Editing a minibinder against phosphoribosylglycinamide formyltransferase 1

The target is Aspergillus phosphoribosylglycinamide formyltransferase 1, possibly just one domain of it: MDAPIRLTVLISGNGSNLQTVIDQTAAGELSVNIVRVLSNRKDAFGLERARRADIPIHYHNLVRYKKQHPATPEGIQAAREEYDAELARLVLADSPEMVACLGFMHVLSPRFLEPLERAKVKIINLHPALPGAFNGAVCSLSSPCCILPDYVY

The starting minibinder is: MKFLLFFLDILLQLLSSVSDSLVVNLRPFKRRGRDAVEINIFAPDDPAAEEILESILKELGKYRLNARAKINSKGGRVHISILAEKKR

Backbone model:
């Protein structure tokens, strides 16, 4: 039997999809090992779901980065890039095979995506269930417009 | 949602055998009242992309799903778009 897939999960909120993954893993229906759940929001209930399942958690605080930069578009962008770079380091420290964004509402930049690409880590992003048609939008890892779990990504 | 978890399970297993980094976006929606999902895969390599697409379509063919796909290549990178929906 192959070892379960080492999976890191990123969330922003309630974590109902995370809970489903936890439940299906415990039932033997999904062969993953959730090695950590990270949130960009301190109050995300999904962190409590992970804690109850004895999964390591981490809150990655964007506010701290914003306070270290001017409140200008350039300063906000610099804060976001520093935040993403550290998020990549945090994720990669657990040696995951895959990262699943399950209701993660923060738009990820190349500062996150490029380190994961170099480490050969796959990313699966699950959009919220929204009405819509197949739009045929074209995106790539090398294009800034494709670096977002929030509907452009 | 059981429909979406089904795709997540398939992707987790199929992608675990792929050596390169990939980004996959899963977008669930309803089409004329039926569960559907849009799957977008961004891959760095044309030959691997065709193998990934064929593997996904083969796996989906075991179930009651209608699926159609496009492959678009540009600059040595590949975008696979799959629309899958439940029959009936």
């Amino acid at each position: 039997m192959d070892a379960p897939i080492r999976l890191t999960v990123l969330i922003s909120g309630n974590g109902s999809n995370l809970q489903t993954v936890i439940d299906q893993t415990a039932a033997g229906e999904l062969s993953v090992n959730i090695v950590r759940v990270l949130s960009n929001r301190k109050d995300a209930f999904g962190l409590e779901r992970a804690r109850r399942a004895d999964i390591p958690i981490h809150y990655h605080n964007l506010v701290r980065y914003k306070k270290q930069h001017p409140a200008t578009p350039e300063g906000i962008q610099a804060a976001r890039e520093e935040y993403d770079a550290e998020l990549a380091r945090l994720v990669l420290a657990d040696s995951p095979e895959m990262v699943a964004c399950l209701g993660f509402m923060h738009v990820l930049s190349p500062r996150f995506l490029e380190p994961l690409e170099r480490a050969k880590v796959k990313i699966i992003n699950l959009h919220p269930a929204l009405p819509g048609a197949f739009n045929g939008a074209v995106c790539s890892l090398s294009s800034p417009c494709c670096i977002l779990p929030d509907y452009v990504y | 949602m059981k429909f979406l978890l089904f795709f997540l399970d398939i992707l987790l297993q199929l992608l675990s055998s792929v050596s390169d980094s990939l980004v996959v976006n899963l977008r669930p929606f309803k089409r004329r009242g039926r569960d559907a999902v849009e799957i977008n895969i961004f891959a760095p390599d044309d030959p691997a992309a065709e193998e990934i697409l064929e593997s996904i379509l083969k796996e989906l063919g075991k179930y009651r799903l209608n699926a159609r796909a496009k492959i678009n290549s540009k600059g040595g990178r590949v975008h696979i778009s799959i629309l899958a929906e439940k029959k009936r």

Every structure and effect on binding here is a computational prediction, not a measurement.

Would you expect V to F at position 18, N to E at 25 and A to L at 48 to loosen the binder's hold? No, the predicted hold is about unchanged. In a binder loop, F18 keeps a backbone hydrogen bond to target K122. On the first strand, E25 loses the hydrogen bond to target N125 but still touches H127. L48 makes no lasting contact. The starting design remains the running best.

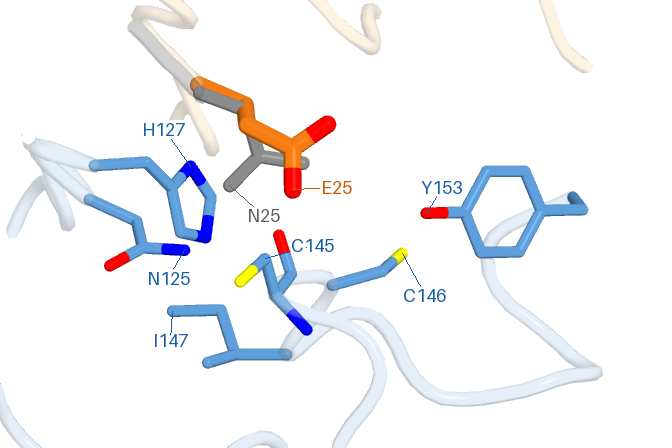
N to E at position 25 near target N125 and H127, with the old side chain gray, the new one orange and target residues blue. In every panel, a dashed line is a polar contact in that particular model; only those that persist from model to model count as bonds in the text.

Suppose D to F at position 9 and L to Y at 15 were present. Would this be a poorer binder? Yes, it is predicted to be. Both sit in the first helix. F9 still meets target L30, but Y15 loses leucine's contact with target I124 and its backbone hydrogen bond to K122. The helix sheds other contacts too, perhaps displaced by the bulky rings.

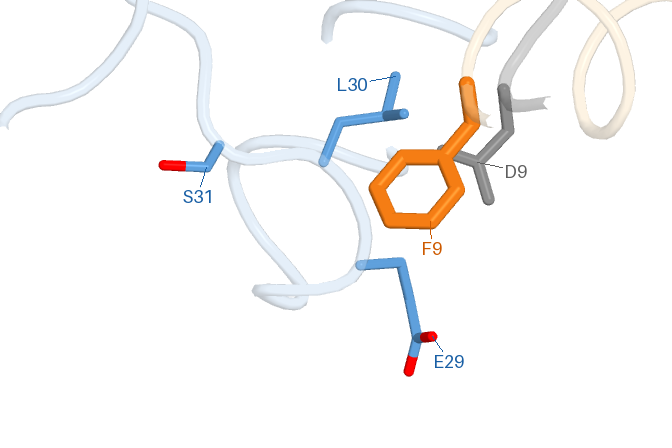
D to F at position 9, with target E29, L30 and S31.

Would S to M at position 21 and V to M at 24 make the binder bind any differently? Yes, far more weakly in the prediction. The small loop serine lay against target E117 and K120 and hydrogen-bonded to the V121 backbone; methionine touches only K122. M24 keeps its strand's backbone bonds to target I123 and N125 but leaves I124. Both sites may be short of room.

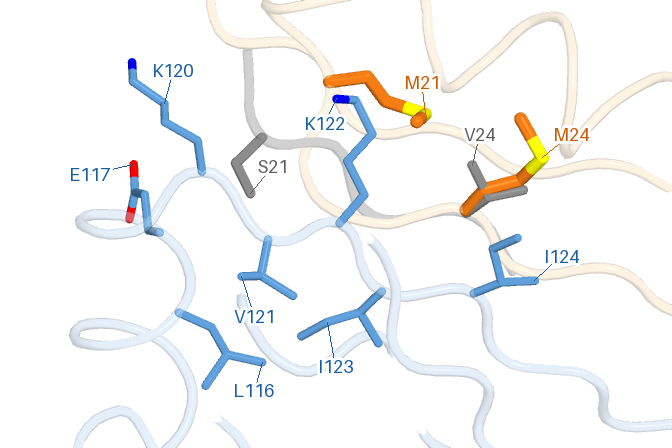
S to M at position 21 and V to M at 24, with target E117, K120 and I124.

Would you expect L to M at position 5 and R to Q at 27 to loosen the hold? No, the modelled hold tightens. In the helix, M5 keeps target T20 and lets go of Q24. On the strand, arginine merely rested against target H127, while Q27 hydrogen-bonds to it and reaches F134. A neutral amide plausibly suits that histidine, though either edit could be responsible. This design becomes the running best.

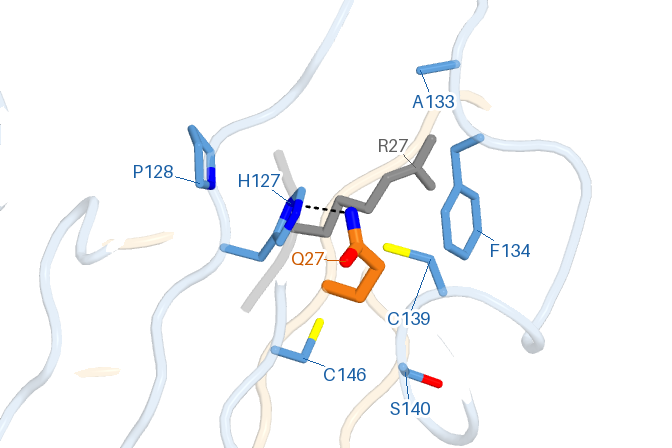
R to Q at position 27, with target H127 and F134.

Suppose we add V to T at position 23, P to F at 28 and F to W at 42. Is the binder poorer? Yes, its predicted binding falls. T23 still touches target I123, now with a more polar side chain. F28 trades target H127 and A129 for L126, and W42, on the second strand, gains I147 and P149. The contacts do not single out a cause, and the edits are dropped.

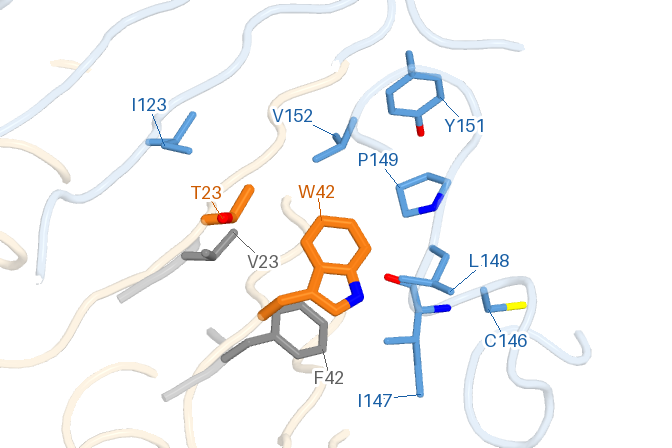
V to T at position 23 and F to W at 42, with target I123, I147 and P149.

Would L to A at position 26 and Q to E at 27 change binding? Yes, it is computed to weaken. A26 keeps its backbone bonds to target N125 and H127 but no longer reaches L126. E27 gives up target H127 and F134 for A129. Strand pairing alone seems insufficient without side chains to back it up.

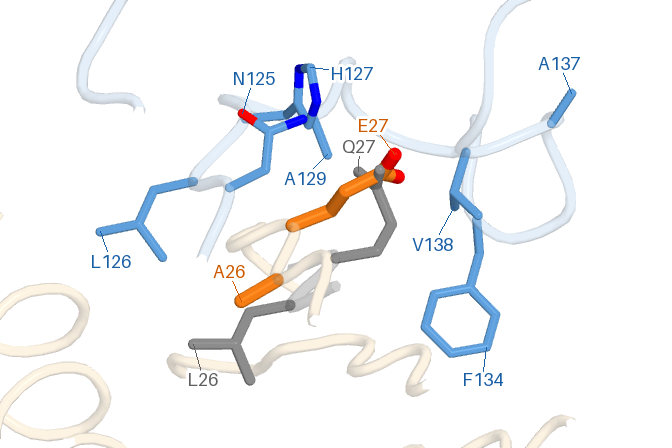
L to A at position 26 and Q to E at 27, with target L126, H127 and A129.

Would you expect L to V at position 22 and G to F at 75 to loosen the hold? No, the prediction barely moves. V22 loses contact with target K122 but keeps the backbone bond to I123, which may be this strand position's main job. Loop position 75 has no lasting contact either way. The running best stands.

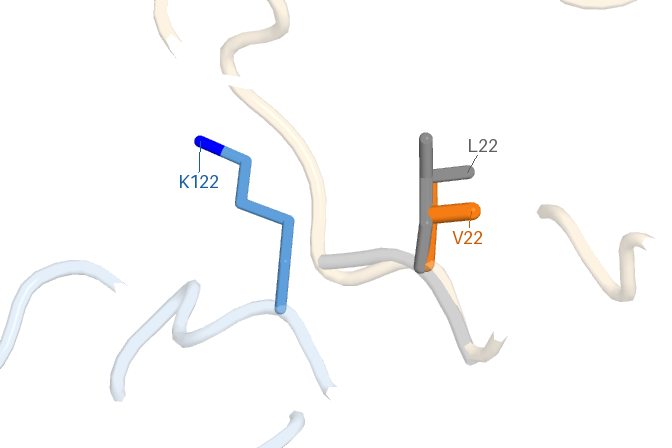
L to V at position 22, with target K122.

Suppose M to N at position 1, F to M at 29 and R to L at 77 were present. Would binding suffer? No, it is predicted to be about as good. The binder's N1 grazes target N17, M29 loses target F134, and L77, on the fourth strand, loses a salt bridge to target E117. Those two lost contacts look dispensable, but nothing is carried forward.

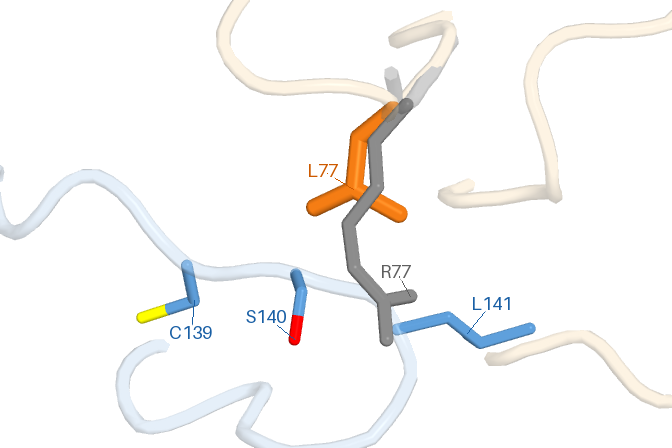
R to L at position 77 near target C139, S140 and L141, with the old binder laid onto the new pose.

Would M to L at position 5 and F to I at 42 bind differently from the running best? Yes, more weakly in the model. L5 regains target Q24 alongside T20, and neither residue at 42 makes a lasting contact. The binder shifts, but the contacts do not explain the decline, and the paired edits prevent a verdict on methionine alone.

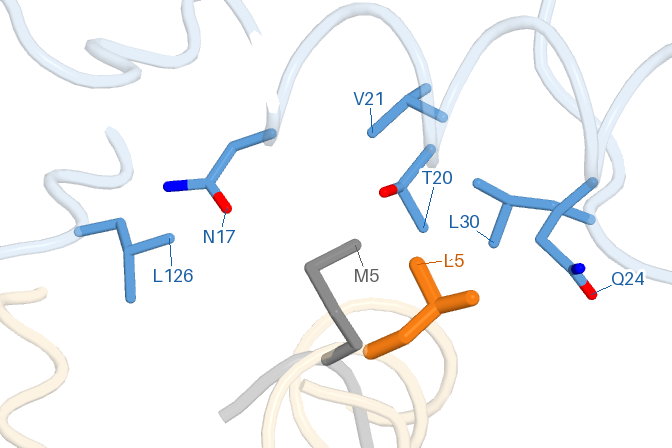
M to L at position 5, with target T20 and Q24.

Would you expect V to F at position 24 and L to N at 26 to loosen the hold? Yes, drastically in the prediction, which finds no reliable placement for the binder. The original residues paired with the target's backbone and covered I124 and L126. A large ring and a polar amide probably fit that hydrophobic stretch badly.

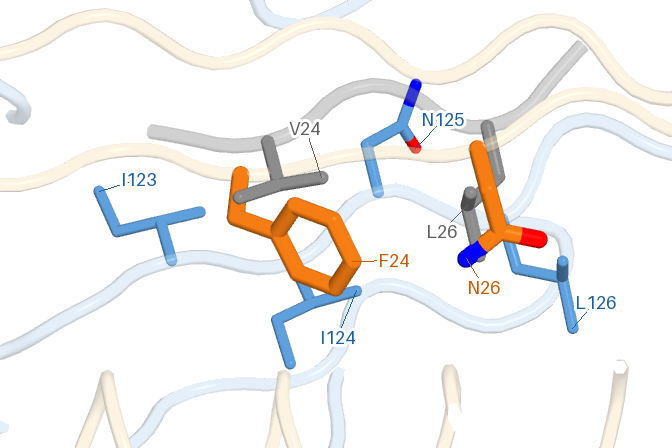
V to F at position 24 and L to N at 26 beside target I124 and L126, with the variant laid onto the earlier design's pose.

Suppose we make L to V at position 4, L to A at 12 and G to V at 75. Is this a poorer binder? Yes, according to the prediction. V4 retains target L126, A12 swaps target I124 for M98, and V75 stays clear. Shrinking two helix leucines may leave the hydrophobic interface underfilled.

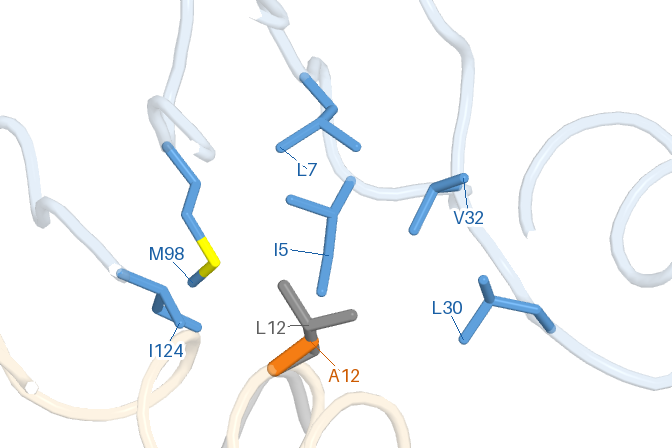
L to A at position 12, with target M98 and I124.

Would V to Q at position 24 and Q to M at 27 alter binding? Yes, it is predicted to be much weaker. The binder adopts a different pose, with its Q24 losing both the strand pairing and target I124, and M27 moving from target H127 and F134 to P128. A polar side chain at 24 is a plausible culprit.

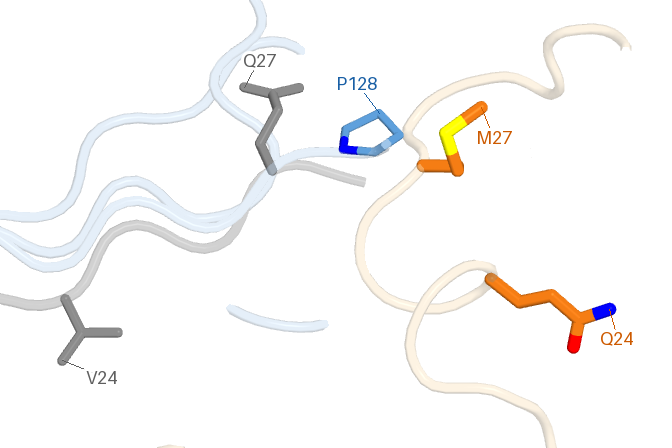
V to Q at position 24 and Q to M at 27, with target P128 and the old binder laid onto the new pose.

Would you expect Q to W at position 27 and P to M at 28 to loosen the hold? Yes, the modelled hold loosens. W27 spreads along target H127 to P131 and hydrogen-bonds to that loop's backbone, but loses glutamine's bond to H127. M28 leaves target A129 and only brushes H127. Losing the rigid proline may outweigh the wider contact.

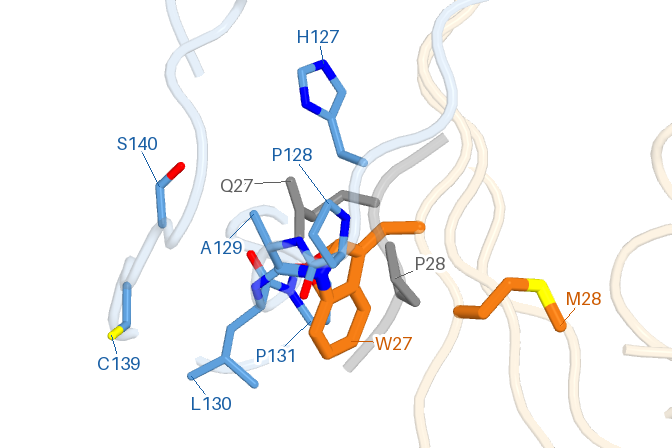
Q to W at position 27 and P to M at 28, with the target loop from H127 to P131.

Suppose L to I at position 12, F to A at 29 and R to F at 77 were present. Would the binder be poorer? No, predicted binding is much the same. I12 moves from target I124 to M98, A29 loses target F134, and F77 only grazes target E117 and L141. Again the ring at 29 and the salt bridge at 77 appear optional. The running best stays.

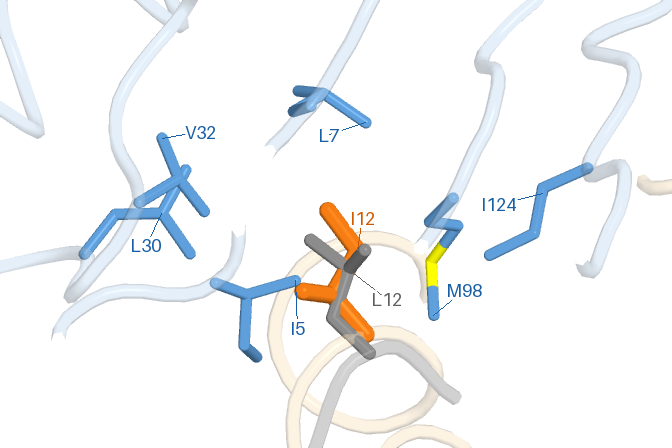
L to I at position 12, with target M98 and I124.

Would L to V at position 12, L to I at 22 and Q to M at 27 make a difference? No, essentially none is predicted. V12 exchanges target I124 for the hydrophobic I5, V32 and M98, while I22 keeps its backbone bond. M27 touches target H127 and C139 without a hydrogen bond. These edits are not kept, but tolerating M27 here points to position 24 as the trouble when the two changed together.

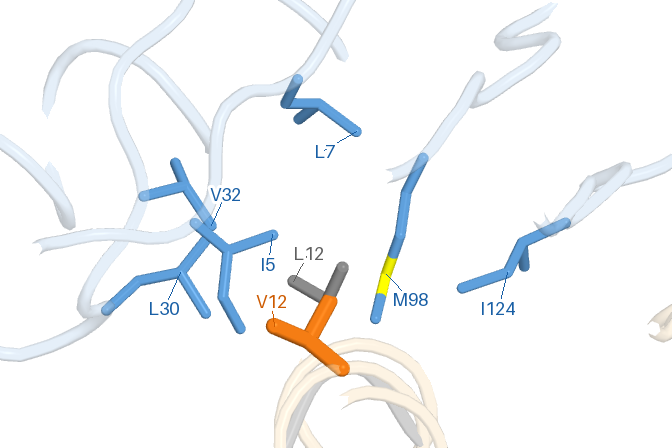
L to V at position 12, with target I5, V32 and M98.

Would you expect L to I at position 12, F to Y at 42 and P to R at 44 to loosen the hold? No, it is predicted to tighten. I12 leaves target I124 to nestle among L30, V32 and M98. On the second strand, Y42 gains target Y153, and R44 forms a salt bridge with target E117, which proline hardly touched. I12 brought no gain in other company, so the second strand may matter more. All three edits enter the running best.

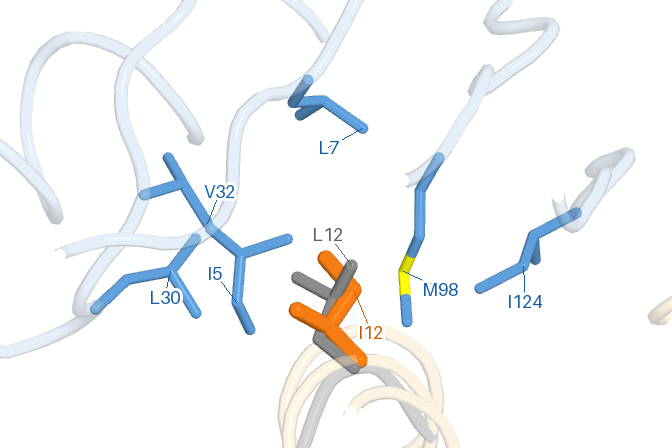
L to I at position 12, with target L30, V32 and M98.

Suppose we add L to K at position 8, Q to N at 13 and L to K at 15. Does the binder get poorer? Yes, far poorer in the prediction. K8 abandons target I124 and L126 for E29 and L30. K15 moves from the edge of target M98 and K122 to A3 and I5, and N13 loses its faint contacts. Charges on the helix's hydrophobic face probably force this rearrangement.

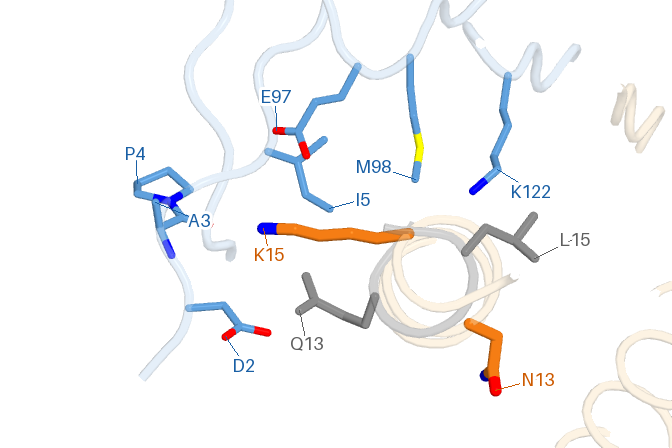
Q to N at position 13 and L to K at 15, with target A3, I5 and K122.

Would V to I at position 24 and N to S at 25 change binding? Yes, it is computed to be weaker. I24 keeps the backbone bonds but loses target I124, while S25 hydrogen-bonds to target H127 instead of N125. Other designs lost the I124 or N125 contact harmlessly, so the cause is uncertain.

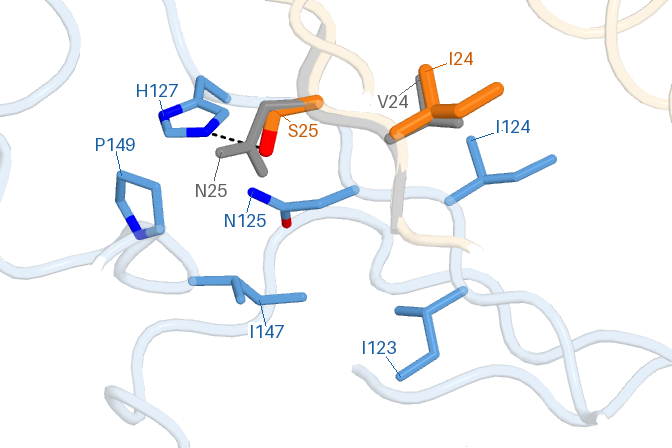
V to I at position 24 and N to S at 25, with target I124, N125 and H127.

The best design overall carries M5, I12, Q27, Y42 and R44, and is predicted to bind far better than the start, with a confidently modelled interface: MKFLMFFLDILIQLLSSVSDSLVVNLQPFKRRGRDAVEINIYARDDPAAEEILESILKELGKYRLNARAKINSKGGRVHISILAEKKR

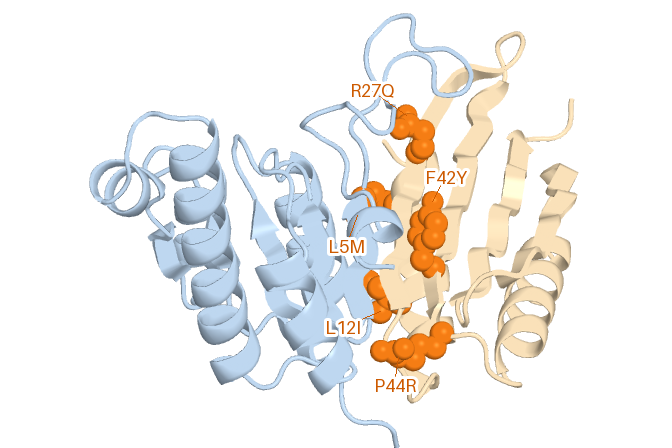
The final complex, with the target pale blue, the binder pale orange and side chains that differ from the start as orange spheres.

For this target, the predictions favor a binder strand whose positions 22, 24 and 26 pair with the backbone of target I123, N125 and H127. They favor valine at 24 and leucine at 26, over target I124 and L126, with a small serine at 21 and proline at 28. Glutamine suits position 27 beside target H127, though methionine is tolerated.

Alongside, they favor an aliphatic helix face: binder L4 and L8 on target L126, M5 near target T20, and I12 among target L30, V32 and M98. On the second strand, they favor tyrosine at 42 against target Y153 and arginine at 44 opposite target E117. Binder positions 29, 75 and 77 look more forgiving.

Because edits came in groups, the warnings are inferences too. The predictions argue against larger or polar residues at 24, small or polar ones at 26, alanine at 12, and lysines or bulky rings added to the helix face.